# An antibody Fv against RodA from Kingella kingae

The surface covered by the binder was largely helical, with polar and acidic side chains lying among hydrophobic ones, bordered by strands and loops. It belonged to the rod shape-determining protein RodA from Kingella kingae, of which the sequence below may represent one domain. All structures and changes in binding described here were predicted by a computational model, not measured.

Target sequence: MNFEEMRLSTGLTIDAHNSQQIEISGKIYEFPVYLGDEVCPVAYQTEQEITLNDVQAAFEQGANVLLIGTGEKQRFVSPKLVAQAASLGVGLECMTTAAACRTYMLLRSEGRKVCAWLW

Starting Fv: VH: QVQLVQSGPEVKKPGASVKVSCKASGYTFDRRRISWVRQAPGQGLEWLGWIVGNGALTNYAQKFQGRVTMTTDTSTSTASMELRSLRSDDTAVYYCARQVYRPDGLKGIPSPSGEDPWGQGTLVTVSS VL: DIQMTQSPVSLSASVGDRVTITCRASQSINNRLNWYQQKPGRAPKLLIYYASTLQTGGPSRFSGRGSETEFSLTISSLQPEDFATYYCQQYNSEYWTFGQGTKLEIK

Backbone model:
């Protein structure tokens, strides 16, 4: 076993995605999804429905970063929510879903605790 | 087993301040919220707000903003609530409670969704 | 703040009766509603969360229902230990609020 194989075998791994579906650790899911300790389906239509309680959920799971993949176009959540997350020590980052998937894998490979909302 | 044990009863005069403490055990203190709720004699429950166990974030009910300060000490797993400029109508039992994290029908993510368990309560009496 | 209005304020009932207590929210709360039971001299105890989910270990005779702004708690067959004050609470908004309570007394 080498260092790279050991890193890739821990936690959730994003294998592939398209505009409707995402493959995580060998399983297919439909957007939207939340990636925390496990993959959770969500019923929110857009990232605009994310609340401080949702940030608190990621913080309770130990996250330092919460990624928000907003689909094909980057959108943003309120500055108040970003500031509240920062106070907890959670970096809240909005980007396209493709960018969020790449960033998630990068942060995971660095051993960072990251959670994600993906649309 | 999760437990919240509060400090003993207090008697105060109008204009003074009171600090009620709440020692928590049996869970990861610094990542969960503690709520404070009071109940005047013969009255209903009144929510005061919450503090995250690591002390980084608070949220105070609008009625109490400016008079209440909540703090934590992670080394002792203790939450405290201070109420200033006391009036006779601040006479109440003050409870701390751990917030619980539950999924709901909109999301499968456990998130803050109520108070359980509660401390035993602390009677604060404000009289001249 | 979201106002929570309970009715009735109090009621009397006998052991074995079916009782329904209601709670109305001043705006939609996405079924984010709890019910608490409080016995005299005791702290409240969480009974039902998310409008209808019974807390683990809670008696099956308690059920909750409702949606949007109208919610109810039903006790299908009252037991002696059920005589208490019941509070609803919304947790949808930034500021959580309780109803004023419903006192359930023995007839």
């Amino acid at each position: 076993m080498n260092f790279e194989e050991m890193r890739l075998s821990t936690g959730l791994t994003i294998d592939a995605h398209n505009s409707q579906q995402i493959e995580i650790s060998g399983k297919i899911y439909e957007f939207p999804v939340y990636l925390g300790d496990e993959v959770c389906p969500v019923a929110y239509q857009t990232e605009q429905e994310i609340t401080l309680n949702d940030v608190q959920a990621a913080f309770e799971q130990g996250a330092n970063v919460l990624l928000i993949g907003t689909g094909e176009k980057q959108r943003f959540v309120s500055p108040k929510l970003v500031a509240q997350a920062a106070s907890l020590g959670v970096g809240l980052e909005c980007m396209t879903t493709a960018a969020a998937c790449r960033t998630y894998m990068l942060l995971r490979s660095e051993g960072r605790k990251v959670c994600a909302w993906l649309w | 087993q999760v437990q919240l044990v509060q400090s003993g009863p207090e008697v105060k005069k109008p204009g003074a301040s009171v600090k009620v403490s709440c020692k928590a055990s049996g869970y990861t203190f610094d990542r969960r919220r503690i709520s404070w709720v009071r109940q005047a004699p013969g009255q209903g429950l009144e929510w005061l707000g919450w503090i995250v166990g690591n002390g980084a974030l608070t949220n105070y009910a609008q009625k109490f903003q400016g008079r209440v300060t909540m703090t934590t000490d992670t080394s002792t797993s203790t939450a405290s609530m201070e109420l200033r400029s006391l009036r006779s109508d601040d006479t109440a039992v003050y409870y701390c409670a751990r917030q619980v994290y539950r999924p709901d029908g909109l999301k499968g993510i456990p998130s803050p969704s109520g108070e359980d368990p509660w401390g035993q309560g602390t009677l604060v009496t404000v009289s001249s | 703040d979201i106002q929570m209005t309970q009715s009735p304020v109090s009621l009397s009932a006998s052991v074995g009766d079916r009782v329904t207590i209601t709670c109305r929210a001043s705006q939609s709360i996405n079924n984010r509603l709890n019910w608490y039971q409080q016995k005299p001299g005791r702290a409240p105890k969480l009974l039902i969360y998310y409008a209808s989910t019974l807390q683990t270990g809670g008696p099956s005779r308690f059920s909750g229902r409702g949606s949007e702004t109208e919610f109810s708690l039903t006790i299908s067959s009252l037991q002696p230990e059920d005589f208490a004050t019941y509070y609803c609470q919304q947790y949808n908004s930034e500021y959580w609020t309780f109803g004023q309570g419903t006192k359930l007394e023995i007839k």

Residues are numbered sequentially along each chain, without an antibody numbering scheme. Binder residues are labelled heavy-chain or light-chain, and all other numbered residues belong to the target.

At the outset, heavy-chain Arg31, Arg32 and Arg33 of CDR-H1 faced the target helix carrying Asn53, Gln56 and Glu60. CDR-H2 lay against target Leu52 and Leu88, while CDR-H3 reached from the helix to target Tyr34, Cys40 and Trp117. Each step made one mutation in the best design so far and was compared with that design.

## CDR-H3 and CDR-H1 along the helix

The first step set heavy-chain P112L against the starting design, and the predicted advantage went to the starting design. Leucine packed against target Asn53 just as proline had. Elsewhere in CDR-H3, however, heavy-chain Tyr101 lost its hydrogen bond to Gln56 and heavy-chain Ile109 lost contact with Cys40. Proline restricts the backbone, so it may have helped hold the loop in shape.

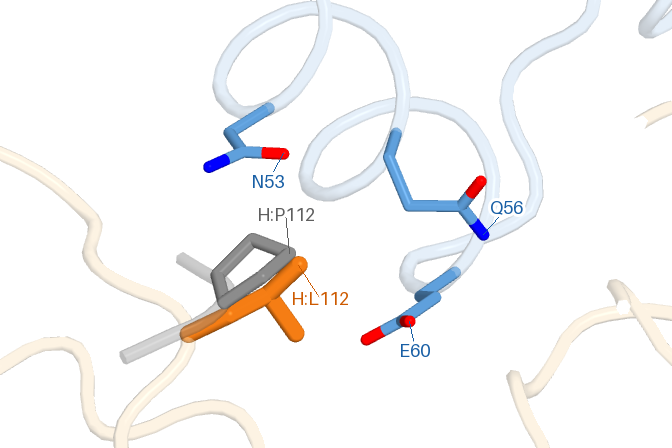
Heavy-chain P112L near target Asn53, Gln56 and Glu60, with the old side chain in gray, the new one in orange and target residues in blue. Only one of the repeated predictions is pictured each time, with dashes for its possible hydrogen bonds; only those that persist from model to model count as bonds in the text.

Adding heavy-chain R31E to the binder was predicted to weaken binding. The arginine had packed against target Phe59 and Gly62 and donated a hydrogen bond to the Phe59 backbone. Glutamate kept only the bond from its own backbone to Gln56 and now lay against Glu60. Repulsion between the two carboxylates probably contributed to the loss.

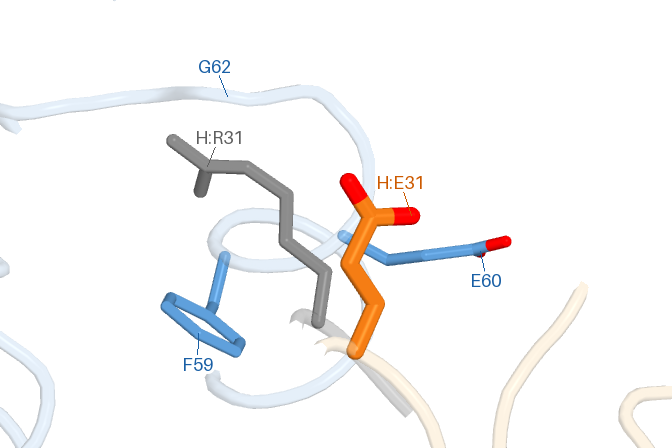
Heavy-chain R31E with target Phe59, Glu60 and Gly62.

In silico, heavy-chain R31P sharply lowered affinity for the target. The model could not place this variant reliably, so its contacts could not be read. Proline has no positive charge and constrains the main chain, which may have disturbed the part of CDR-H1 that bonded to target Gln56.

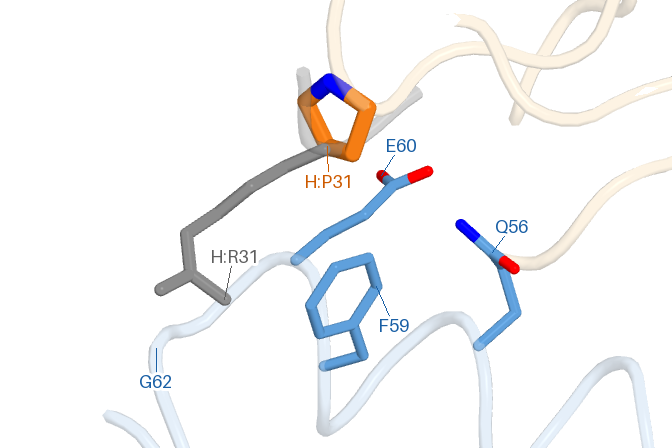
Heavy-chain R31P with target Gln56, Phe59, Glu60 and Gly62.

## CDR-H3 around target Asp54

The modelled interaction made by the heavy-chain S111K variant gained strength over the starting design. Serine had made no consistent contact, whereas the longer lysine formed a salt bridge with target Asp54, hydrogen-bonded to Tyr44 and packed against Asn53. Heavy-chain Lys107 gave up its own salt bridge to Asp54, so the acid exchanged one partner for another. The gain may have come from a better-placed charge and its accompanying contacts. S111K was carried forward.

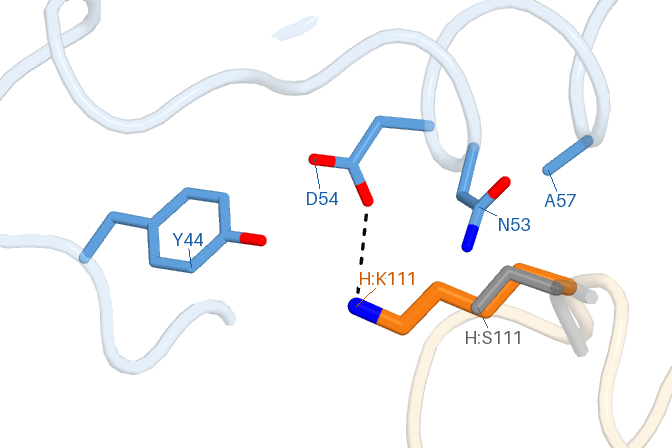
Heavy-chain S111K with target Tyr44, Asn53, Asp54 and Ala57.

When heavy-chain I109Y was compared with this new best design, computed binding favored the variant. Isoleucine had been packing against target Tyr34 and Trp117. Tyrosine retained both, added Cys40, Asp54 and Ala57, and formed hydrogen bonds with Asp54 and Trp117. A large ring with a polar tip appeared to suit a pocket that offered both hydrophobic walls and bonding partners. A few contacts were lost elsewhere, including that of heavy-chain Lys111 with Asn53. I109Y joined S111K in the best design so far.

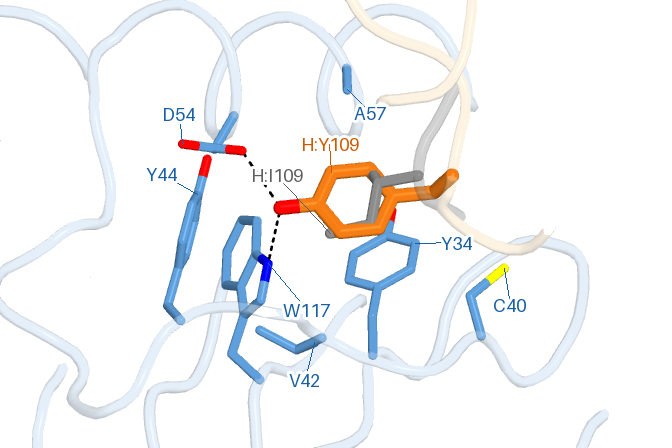
Heavy-chain I109Y with target Tyr34, Cys40, Asp54, Ala57 and Trp117.

## The CDR-H2 patch and the middle of the helix

Introducing heavy-chain L57M was expected to make binding much weaker. Leucine in this CDR-H2 position rested against target Leu52 and Leu88. Methionine kept both contacts and also reached Gln84, so the contacts alone did not explain the drop. Possibly the flexible, unbranched chain fitted the patch less snugly.

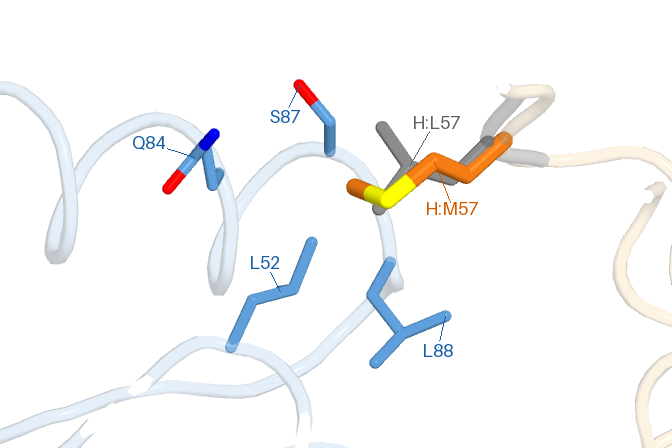
Heavy-chain L57M with target Leu52, Gln84, Ser87 and Leu88.

In the model, heavy-chain R33T left affinity about unchanged. Arginine had hydrogen-bonded to target Asn53 and packed against Gln56, while threonine bonded directly to Gln56. That residue in turn lost its hydrogen bonds with heavy-chain Tyr101 and the heavy-chain Arg31 backbone, along with its packing against the tyrosine. The rearrangement apparently balanced out, and arginine was retained.

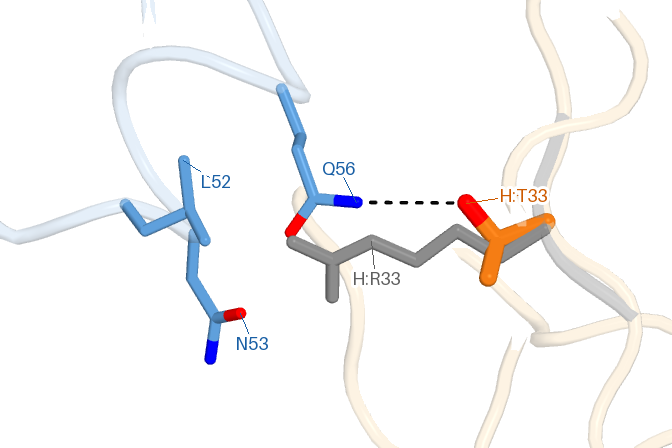
Heavy-chain R33T with target Leu52, Asn53 and Gln56.

## The aromatic pocket and the adjoining helix

The predicted interaction of the heavy-chain Y109P variant lost strength against the best design so far. Proline still touched target Tyr34, Cys40 and Trp117, but it no longer reached Asp54 or Ala57 and made neither of tyrosine's hydrogen bonds. The small nonpolar ring seemed to satisfy only part of the pocket.

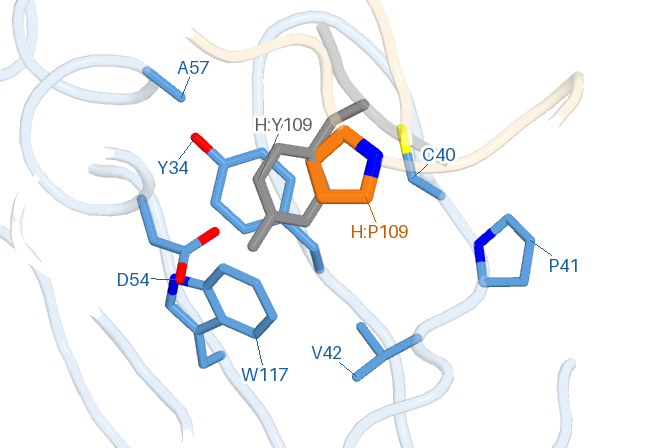
Heavy-chain Y109P with target Tyr34, Cys40, Asp54, Ala57 and Trp117.

Heavy-chain R33L against the best design so far gave a large predicted advantage to the existing design. Leucine could not replace arginine's hydrogen bond to target Asn53 and only grazed Gln56 and Glu60. The binder shifted, gaining CDR-H3 contacts along the helix while CDR-H2 lost some of its packing on Leu52 and Leu88. Given that threonine had been tolerated, a purely hydrophobic group was probably a poor match for this polar spot.

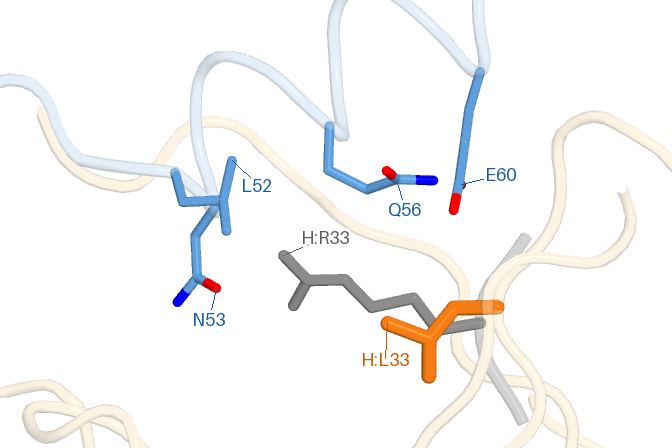
Heavy-chain R33L with target Leu52, Asn53, Gln56 and Glu60.

Adding heavy-chain Y109L was computed to make binding weaker. Leucine preserved most of tyrosine's packing, missing only target Cys40, but lacked the hydrogen bonds to Asp54 and Trp117. Isoleucine, proline and leucine had thus all fallen short of tyrosine. This suggested that the hydroxyl mattered, although its effect was not separated from that of the aromatic ring.

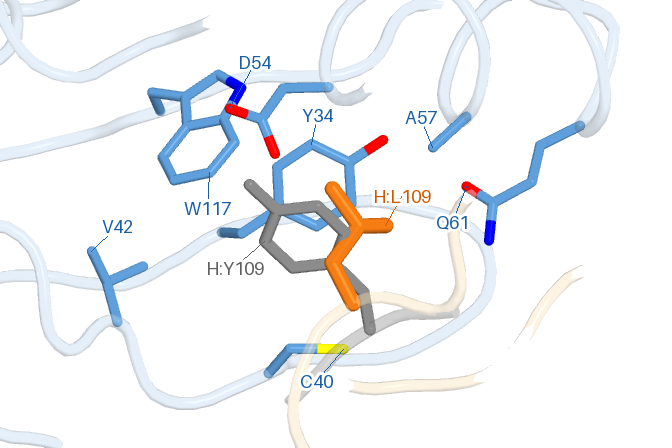
Heavy-chain Y109L with target Tyr34, Cys40, Asp54, Ala57 and Trp117.

## The leucine pair and the acidic end of the helix

In silico, heavy-chain L57R greatly reduced affinity for the target. No dependable binding arrangement emerged, leaving no new contacts to examine. A long, charged side chain was plausibly ill suited to the hydrophobic site that leucine had occupied against target Leu52 and Leu88.

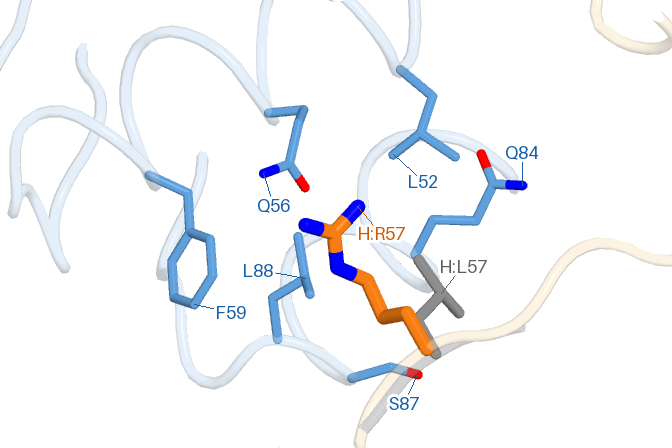
Heavy-chain L57R, laid onto the earlier design's pose, with target Leu52, Phe59, Gln84 and Leu88.

The modelled interaction of the heavy-chain R31K variant kept roughly the strength of the best design so far. Lysine preserved the backbone hydrogen bond to target Gln56 and the packing against Phe59 and Glu60. It lost the Gly62 contact and the bond to the Phe59 backbone, while heavy-chain Arg33 gained a bond to Gln56. Taken with glutamate and proline, this suggested that a long, positive side chain mattered more than arginine's particular bond. Arginine stayed in place.

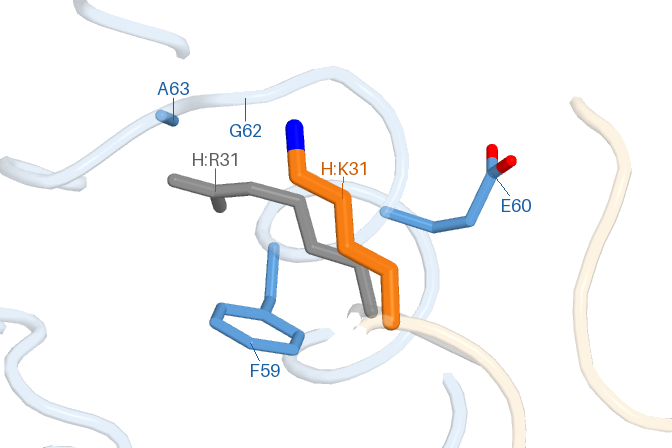
Heavy-chain R31K with target Phe59, Glu60, Gly62 and Ala63.

## Around target Gln56 and Leu52

Between heavy-chain Y101L and the best design so far, predicted binding favored the existing design. This CDR-H3 tyrosine had packed against target Gln56 and Glu60 and hydrogen-bonded to Gln56. Leucine kept the packing and added an Ala57 contact and a backbone bond to Glu60, but lost the bond to Gln56. The binder also moved, breaking the heavy-chain Arg31 backbone bond to Gln56, although heavy-chain Arg33 gained a bond there. Tyrosine may therefore have helped fix the binder's position on the helix.

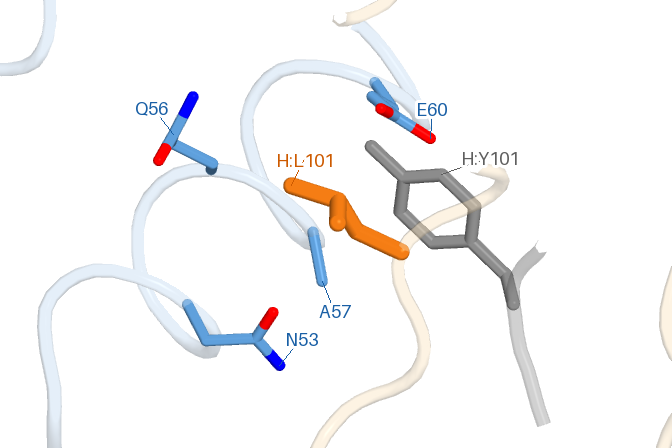
Heavy-chain Y101L with target Asn53, Gln56, Ala57 and Glu60.

Introducing heavy-chain R33K was predicted to make binding far weaker. Lysine kept the charge and the packing against target Gln56, but its hydrogen bond went to Gln56 in place of Asn53. The binder shifted and, despite new bonds elsewhere, lost the heavy-chain Arg31 backbone bond to Gln56, the heavy-chain Trp50 contact with Leu52 and the heavy-chain Tyr109 bond to Trp117. Threonine had made the same change of partner without penalty, so the local contacts did not explain the result. The displacement was a likelier cause.

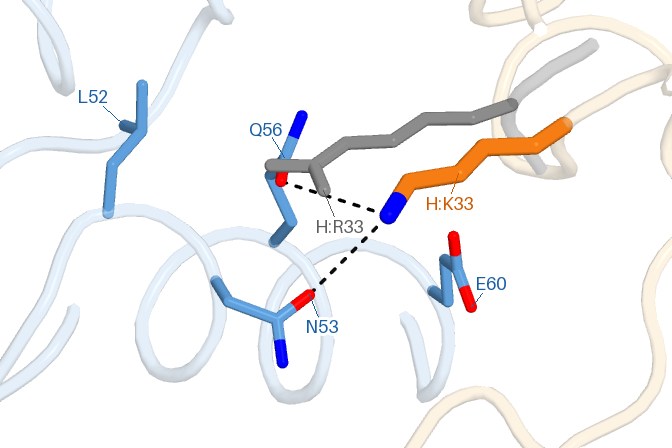
Heavy-chain R33K with target Leu52, Asn53, Gln56 and Glu60.

In the model, heavy-chain L57S lowered affinity by a wide margin. The small, polar serine held no lasting contact where leucine had met target Leu52 and Leu88. The binder moved, and in CDR-H3 heavy-chain Tyr109 and Lys111 lost their hydrogen bonds to Trp117 and Tyr44, respectively. Leucine thus seemed to act as an anchor whose influence extended across the interface.

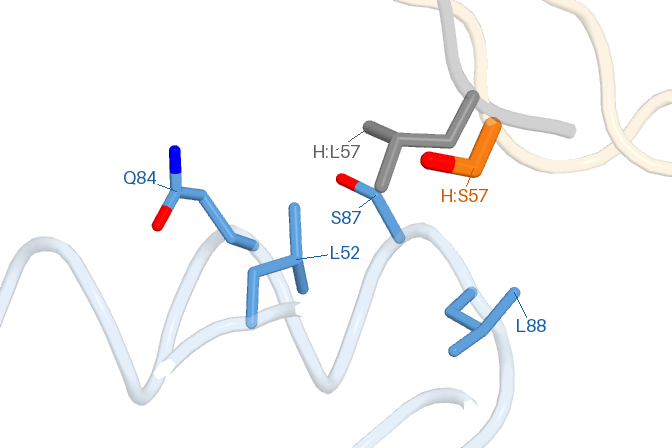
Heavy-chain L57S with target Leu52, Gln84, Ser87 and Leu88.

## The whole interface

The best design overall carried heavy-chain S111K and I109Y. It was predicted to bind far better than the starting design, and its interface was modelled with confidence.

Final Fv: VH: QVQLVQSGPEVKKPGASVKVSCKASGYTFDRRRISWVRQAPGQGLEWLGWIVGNGALTNYAQKFQGRVTMTTDTSTSTASMELRSLRSDDTAVYYCARQVYRPDGLKGYPKPSGEDPWGQGTLVTVSS VL: DIQMTQSPVSLSASVGDRVTITCRASQSINNRLNWYQQKPGRAPKLLIYYASTLQTGGPSRFSGRGSETEFSLTISSLQPEDFATYYCQQYNSEYWTFGQGTKLEIK

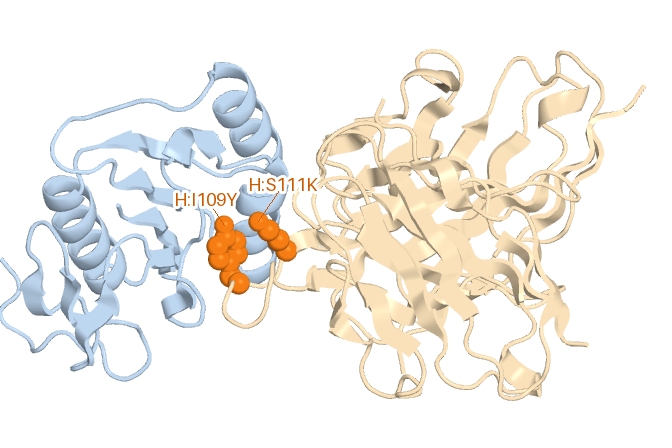
The whole final complex, with the target in pale blue, the binder in pale orange and the side chains that differ from the start as orange spheres.

The predictions favored a binder that engaged three neighboring regions of the target. Around Asp54, they preferred tyrosine at heavy-chain 109, filling the pocket beside Tyr34, Cys40 and Trp117, and lysine at heavy-chain 111, pairing with Asp54 and Tyr44. On the Leu52 and Leu88 patch, they preferred leucine at heavy-chain 57.

Along the helix, they favored arginine or lysine at heavy-chain 31, arginine or threonine at 33, tyrosine at 101 and proline at 112. Heavy-chain Arg32 formed a salt bridge with Glu60, light-chain Arg32 bonded to Tyr44 and light-chain Glu94 paired with Lys80, but these positions were never varied.

The predictions counted against an acid or proline at heavy-chain 31, leucine or lysine at 33, leucine at 112, and nonpolar replacements for either tyrosine. Heavy-chain 57 was the least forgiving position, where a charged residue, a small polar one and even methionine each carried a large predicted cost.